Mutational analysis of an antibody Fv designed against a DUF3173 protein

The target is a DUF3173 domain-containing protein from Lactobacillaceae.

Target sequence: MKKEFVNYKDLRQLGFGDNQARRIIRLAKKKLVEKGYAFYNGKRVGLVPAKAVAEVIGVPFKEDDNF

Starting Fv, with heavy chain (HC) and light chain (LC) each numbered sequentially: VH: EVQLVQSGAEVKKPGASVKVSCKASGYTFTSYNMHWVRQAPGQGLEWIGGIIPLYGITYYRRKFQGRVTMTADTSTSTVYMELSSLRSEDTAVYYCARAYFSDERKGIYLDYWGQGTLVTVSS VL: DVQVTQSPSSLSASVGDRVTITCRSSQSLSEGLYVNSLSWYLHKPGKAPQLLIYDVSKRASGVPDRFSGSGSGTDFTLTISSLQPEDFATYYCLQIRGTSFTFGQGTKVEIK

Predicted structure:
Amino acid sequence: MKKEFVNYKDLRQLGFGDNQARRIIRLAKKKLVEKGYAFYNGKRVGLVPAKAVAEVIGVPFKEDDNF
Amino acid sequence: EVQLVQSGAEVKKPGASVKVSCKASGYTFTSYNMHWVRQAPGQGLEWIGGIIPLYGITYYRRKFQGRVTMTADTSTSTVYMELSSLRSEDTAVYYCARAYFSDERKGIYLDYWGQGTLVTVSS
Amino acid sequence: DVQVTQSPSSLSASVGDRVTITCRSSQSLSEGLYVNSLSWYLHKPGKAPQLLIYDVSKRASGVPDRFSGSGSGTDFTLTISSLQPEDFATYYCLQIRGTSFTFGQGTKVEIK
């Protein structure tokens, strides 16, 4: 299953509580804004690149791949 | 060289709490997650939980939820694990271990380990 | 929920023997949103565990070539191609599914 973007519900599947999941999303958005992606400064942006989240939590999300 | 140095052995009574420290050196502390694993006498390895030191974000094995608290102090490069309401079954050697996240989506593994801290819970 | 079972629980072998240890998961590593992984650790009494194999088949730094890992799905294998006296230890596999870490129960390898 390929997933390039994630939200707080996806993080709950990993076992994070609601507050932590939302905080992780905020932290990922902050990192993206620091890298110049101003789109992620918006309050209504709830989907973030899985790679940005993976950098925050140190847990890779499955992406489309082949071995 | 990467080193993880843990605090010394502890003896506790049932119902007490214990706080074990793990001081990291030789790498950028906030770039890696830290995990705790224990081994009770005659038993195998048991994962307890992990912490993301940069943000203080934690995730615990369900068995320990409510009894374990992990914290990190980035100014001293130290992770702490506190286990409360101790029982005799909590007697074990407790290890901290650094987790490496592969950016090639190869997964996570525990590459460096502390020397272990014996916690004894006895009446 | 996920169960990880090692086989055998213990074995006794001679220097030079080929040793095979298996690790089976009750659920496939290919499911879910997140990358799942499997690694192998060596543990001697009084010492910290030591990473041997990560990402199913990759040797950690300094691990001799006689150690190899393989497998997929639910079945994984650690092989020691020619057992040496220093290889007596308990071996553990570790399955990681997102934030869930599960060790096998361990395999004790004794040298005759």

All structures and outcomes here are computed, so each verdict reflects a predicted interface and not a measured affinity.

The first variant, LC G98W in CDR-L3, is predicted to be neutral. The starting design cannot be placed reliably on the target, so the glycine has no contacts to compare. The tryptophan is modelled against target Met1, Leu14, Val53, Ile57 and Val59, a nonpolar surface that should suit an indole ring, yet no advantage follows. The starting sequence remains the working design.

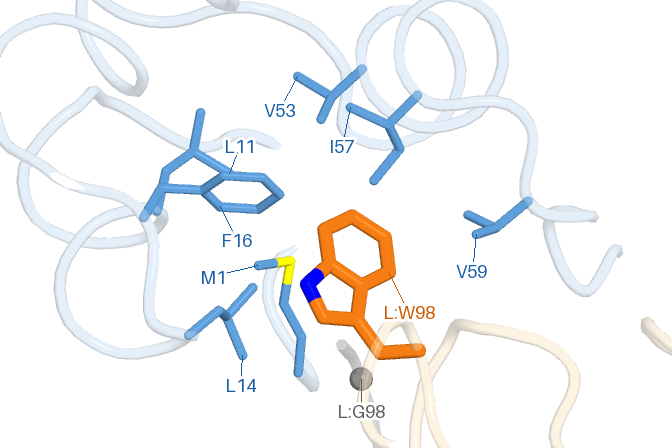
LC G98W, with the old residue in gray, the new side chain in orange and target residues, including Leu14, Val53, Ile57 and Val59, in blue. Throughout, dashed lines are the polar contacts of just the one model drawn; some don't hold up in repeat predictions, and the text doesn't count them.

LC L33M, in CDR-L1, is also neutral in silico. Methionine lies against target Lys3, Leu14 and Phe61, and its backbone hydrogen-bonds to that of target Lys62. One hydrophobic side chain replaces another of similar size, which may be why little changes, and the leucine is kept.

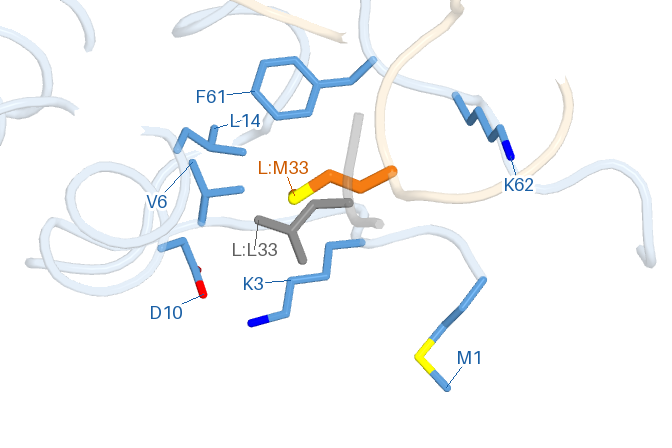
LC L33M near target Lys3, Leu14, Phe61 and Lys62.

HC Y55K, in CDR-H2, is predicted to be deleterious. The mutation trades an aromatic ring for a flexible, positively charged chain. Neither version has a dependable binding geometry, so the loss cannot be traced to particular contacts.

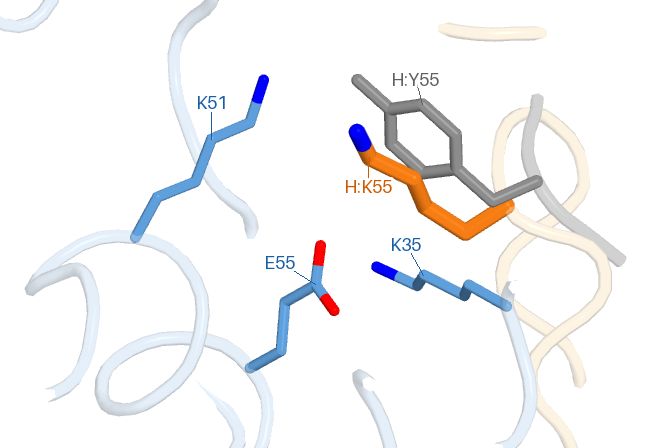
HC Y55K with target Lys35, Lys51 and Glu55, the previous binder overlaid on the new pose.

In the same loop, HC I57Y underperforms the working design in silico. A branched aliphatic side chain gives way to a larger ring bearing a hydroxyl. The placement of the antibody is again uncertain and offers no structural explanation.

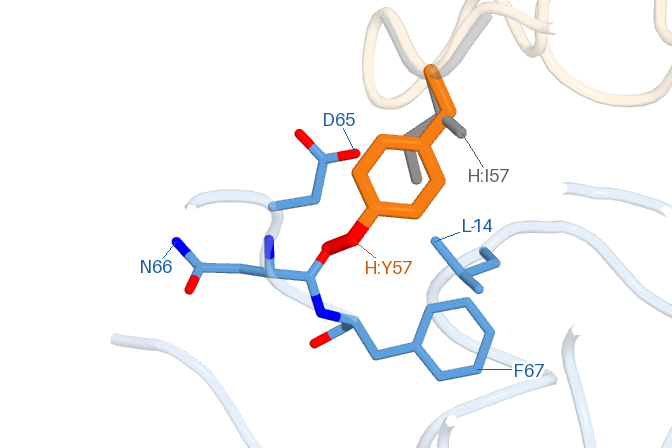
HC I57Y with target Leu14, Asp65, Asn66 and Phe67, the previous binder overlaid on the new pose.

HC D103L, in CDR-H3, is predicted to be beneficial. Unlike its parent, this variant adopts a well-defined pose, in which the leucine rests against Glu55 on a target helix. An aspartate in the same place would bring like charges together, whereas leucine can lie along the methylene groups of the glutamate. Relief of repulsion and added nonpolar contact are therefore both plausible causes. The variant becomes the working design.

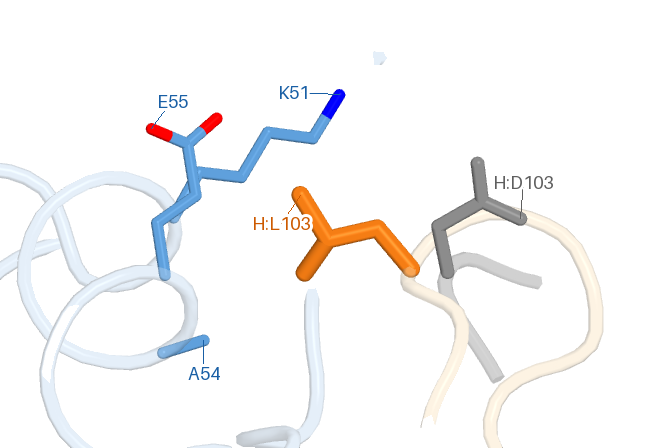
HC D103L beside target Lys51, Ala54 and Glu55.

HC T58Q, in CDR-H2, makes no appreciable difference to the prediction. Both residues hydrogen-bond to target Gln20 through their own backbone, an interaction that needs no particular side chain. Neighbouring HC Ile57 gains contact with target Arg23 without evident benefit, and the threonine stays.

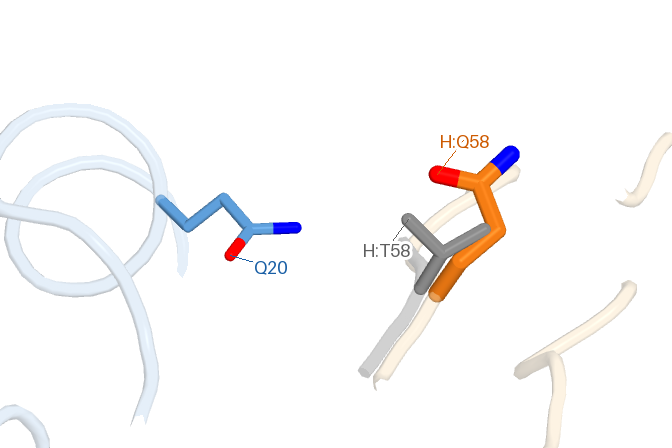
HC T58Q beside target Gln20.

The CDR-H3 variant HC G107L outperforms the working design in silico. Glycine makes no persistent contact with the target, and leucine only grazes target Pro60, so direct burial explains little. Elsewhere, HC Leu103 reaches target Pro60, while the side chains of HC Thr58 and HC Lys106 gain hydrogen bonds to target Gln20 and the target Lys62 backbone, respectively. In exchange, HC Phe101 leaves target Ala54, HC Ile108 leaves target Val59, and LC Leu33 loses its backbone bond with target Lys62. Replacing a flexible glycine may restrict the loop to a more favorable shape. The mutation is carried forward with HC D103L.

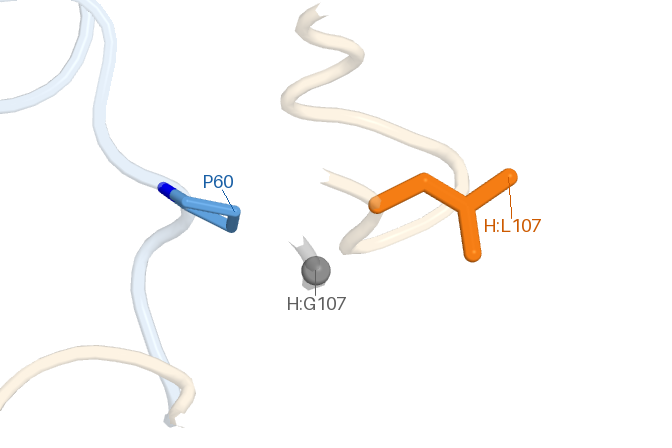
HC G107L beside target Pro60.

HC Y55E is predicted to be deleterious. In the working design, the tyrosine packs against the helical target residues Leu27 and Val56, and its backbone bonds to target Arg23. Glutamate retains that bond and the Leu27 contact but loses Val56. Although HC Phe101 regains target Ala54, HC Leu103 parts from target Pro60, and HC Lys106 and LC Gly32 lose their hydrogen bonds to target Lys62. This nonpolar patch probably suits a ring better than a charged group, a reading consistent with the earlier lysine variant.

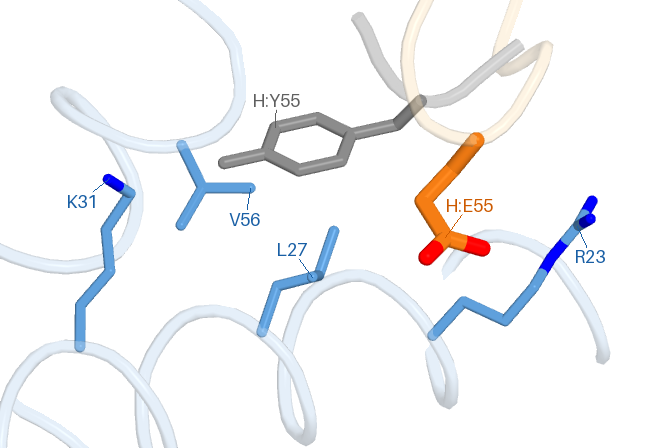
HC Y55E among target Arg23, Leu27, Lys31 and Val56.

With HC F101I, in CDR-H3, the antibody underperforms in silico. Phenylalanine spans Gly58, Val59 and Pro60 of a target loop, whereas isoleucine misses Val59. HC Leu103 also loses contact with target Lys51, as does LC Tyr34 with target Ala54 and Pro60. Since both side chains are hydrophobic, shape is the likelier cause: a residue branched close to the backbone may fit this loop less well than a flat ring.

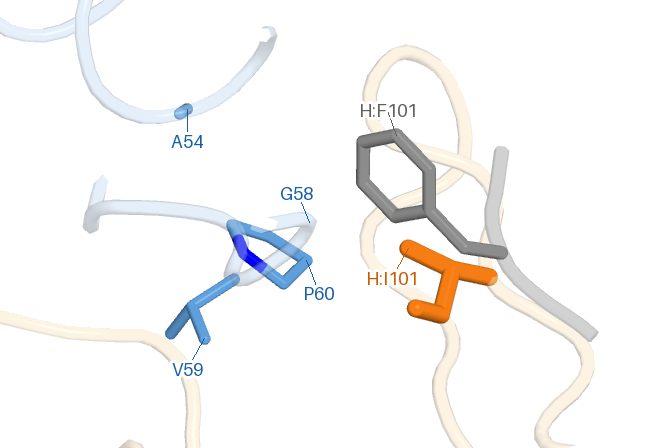
HC F101I near target Ala54, Gly58, Val59 and Pro60.

HC I108Y, also in CDR-H3, is predicted to be deleterious. Isoleucine touches target Pro60, and tyrosine extends this to target Val59. New contacts also form between HC Leu103 and target Ala54 and between LC Thr99 and target Leu14. However, LC Tyr34 loses target Val59, and the hydrogen bonds from HC Lys106 and LC Gly32 to target Lys62 disappear. The larger ring seems to gain its contact at the expense of other residues, and the isoleucine is retained.

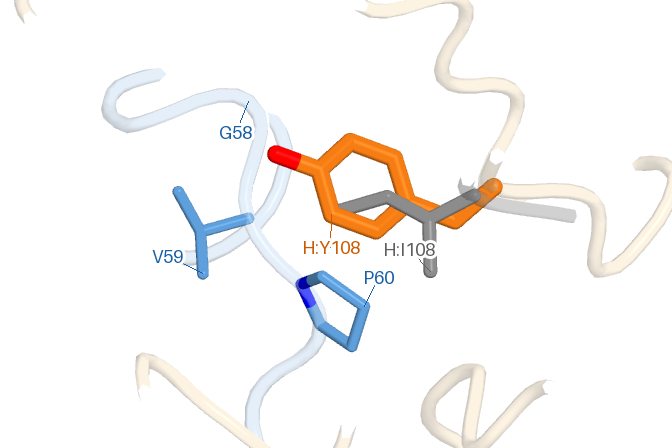
HC I108Y near target Gly58, Val59 and Pro60.

LC G98V outperforms the working design in silico. Where glycine only brushes target Val59, valine packs against both Val59 and target Leu14. HC Ile108 recovers target Val59, LC Leu33 recovers its backbone bond with target Lys62, and HC Lys106 bonds to the backbone of target Phe61. Contacts of LC Leu33 with target Phe61 and LC Tyr34 with target Pro60 are lost. A compact hydrophobic group plausibly fills space that glycine leaves empty. Tryptophan brought no gain here, but in a different background, so size need not be the whole explanation. The valine joins the working design.

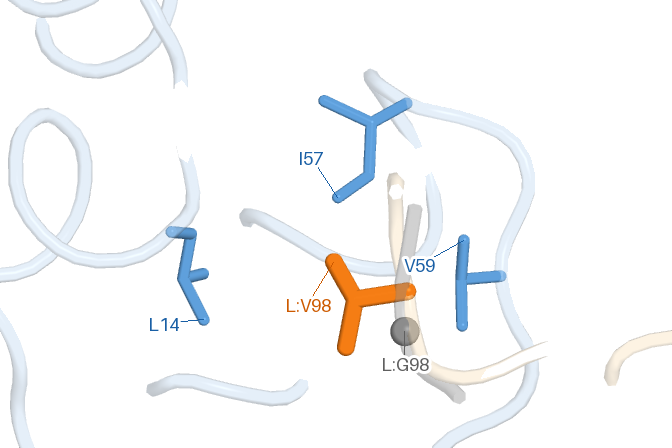
LC G98V near target Leu14, Ile57 and Val59.

LC L33Y is predicted to be strongly deleterious. Tyrosine preserves the backbone pairing that leucine makes with target Lys62 and adds contact with target Phe61. Around it, however, HC Lys106 gives up its hydrogen bonds to the backbone of target Phe61 and Lys62 and lies against target Glu63, while the LC Glu31 backbone releases target Lys62. Accommodating a rigid ring may disturb this polar network. Flexible methionine was tolerated in the starting design, which fits that interpretation.

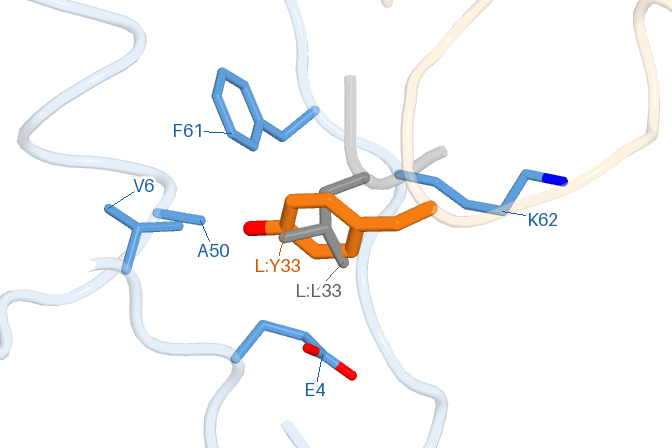
LC L33Y near target Glu4, Val6, Ala50, Phe61 and Lys62.

For HC F101H, the predicted effect is beneficial. Of the target residues that phenylalanine covers, Gly58, Val59 and Pro60, histidine keeps only Gly58. LC Leu33 regains target Phe61, LC Val98 exchanges target Val59 for target Phe16, and HC Lys106 loses its bond to the target Lys62 backbone. These contacts do not clearly explain the gain. Taken with the isoleucine result, they may mean that the site prefers a planar side chain, with a smaller, more polar ring sitting more easily beside the target backbone. Histidine is carried forward.

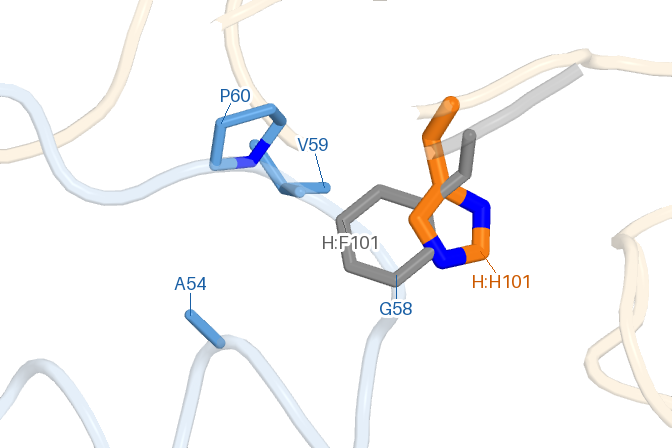
HC F101H near target Ala54, Gly58, Val59 and Pro60.

HC I52T, in CDR-H2, underperforms in silico. Both residues touch target Ile57, but the surrounding contacts shift: HC Ile57 leaves target Gln20 for target Arg23 and Leu27, and HC Tyr55 gains a hydrogen bond to target Lys31. Threonine offers less nonpolar surface and brings a hydroxyl toward a hydrophobic partner, which probably costs more than the new contacts return.

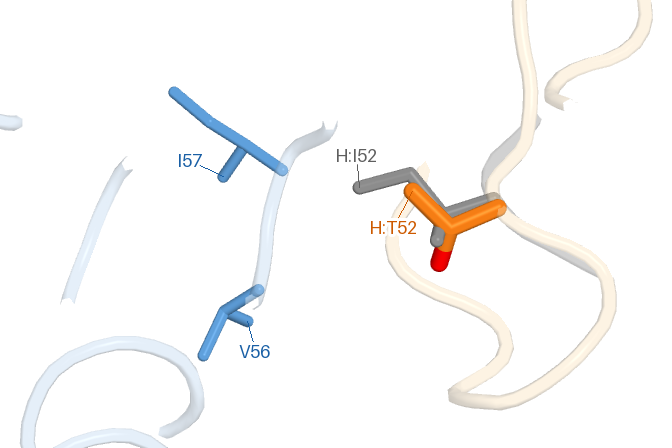
HC I52T beside target Val56 and Ile57.

LC Y34F, in CDR-L1, is predicted to be neutral. The tyrosine sits among target Leu14, Ala50, Val53, Ala54, Val59 and Phe61 and hydrogen-bonds to the Ala50 backbone. Phenylalanine loses that bond and the Phe61 contact but keeps the rest. This suggests that burial of the ring matters more than the hydroxyl. The working design keeps tyrosine.

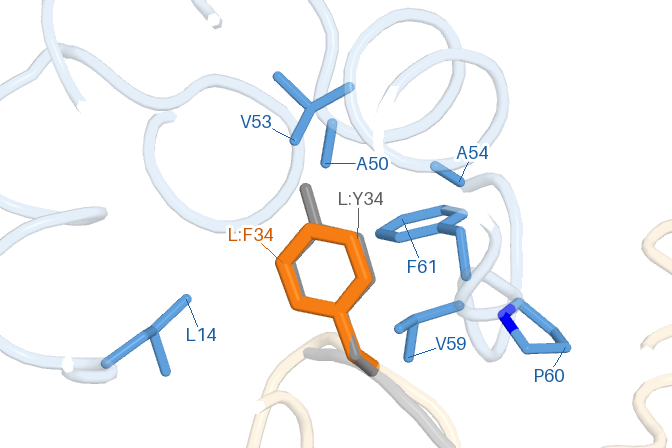
LC Y34F among target Leu14, Ala50, Val53, Ala54, Val59 and Phe61.

In the same loop, LC E31Q performs on a par with the working design in silico. Glutamate and glutamine each bond to target Lys62 through their own backbone. No salt bridge to that lysine is modelled, which may explain why removing the negative charge has so little effect. The mutation is not adopted.

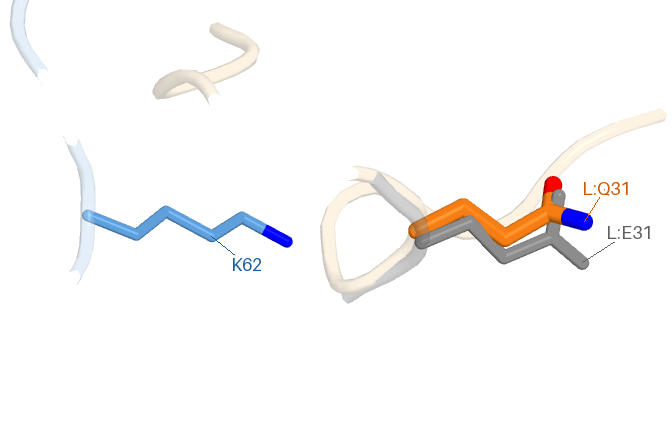
LC E31Q beside target Lys62.

HC Y59S, in CDR-H2, is likewise predicted to be neutral. Tyrosine rests on target Phe16, whereas serine makes only a glancing contact with target Gly15. The aromatic contact appears dispensable, perhaps because LC Val98 and LC Thr99 also cover target Phe16 in the working design, which stays unchanged.

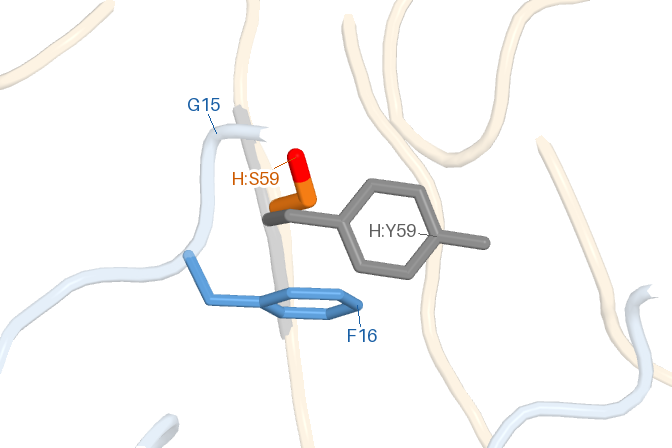
HC Y59S beside target Gly15 and Phe16.

The best design overall combines HC F101H/D103L/G107L with LC G98V. It outperforms the starting design in silico by a wide margin, and its interface is predicted with confidence.

Final sequence: VH: EVQLVQSGAEVKKPGASVKVSCKASGYTFTSYNMHWVRQAPGQGLEWIGGIIPLYGITYYRRKFQGRVTMTADTSTSTVYMELSSLRSEDTAVYYCARAYHSLERKLIYLDYWGQGTLVTVSS VL: DVQVTQSPSSLSASVGDRVTITCRSSQSLSEGLYVNSLSWYLHKPGKAPQLLIYDVSKRASGVPDRFSGSGSGTDFTLTISSLQPEDFATYYCLQIRVTSFTFGQGTKVEIK

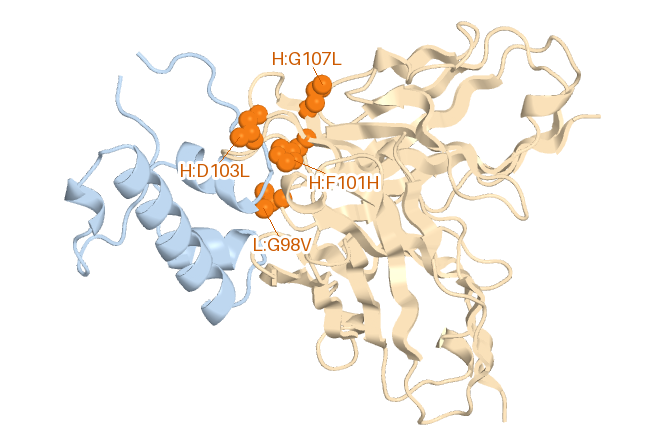
The whole final complex, with the target in pale blue, the binder in pale orange and the side chains of HC F101H/D103L/G107L and LC G98V as orange spheres.

The predictions favor a binder that covers the nonpolar surface around target Leu14, Val53 and Val59 while hydrogen-bonding along the target loop from Pro60 to Lys62. On the light chain, this means an aromatic ring at position 34, either tyrosine or phenylalanine, and a compact hydrophobic residue such as valine at 98. The backbone of LC Ser30 through Leu33 bonds to target Lys62, and that of LC Val35 pairs with target Pro60. Leucine suits LC position 33, where tyrosine carries a large predicted penalty.

On the heavy chain, the favored CDR-H3 has histidine at 101 against target Gly58, leucine in place of aspartate at 103 beside target Glu55, leucine in place of glycine at 107, and isoleucine at 108 over target Val59 and Pro60. CDR-H2 fares best with hydrophobic groups on the target helices: HC Ile52 on target Ile57, HC Tyr55 on target Leu27 and Val56, and HC Ile57 on target Gln20 and Ile24. HC positions 58 and 59 and LC position 31 tolerate the substitutions examined. The predictions disfavor a charge at HC 55, threonine at HC 52, isoleucine at HC 101 and tyrosine at HC 57 or 108. More generally, they weigh against added bulk that gains a local contact while weakening the hydrogen-bond network around target Lys62.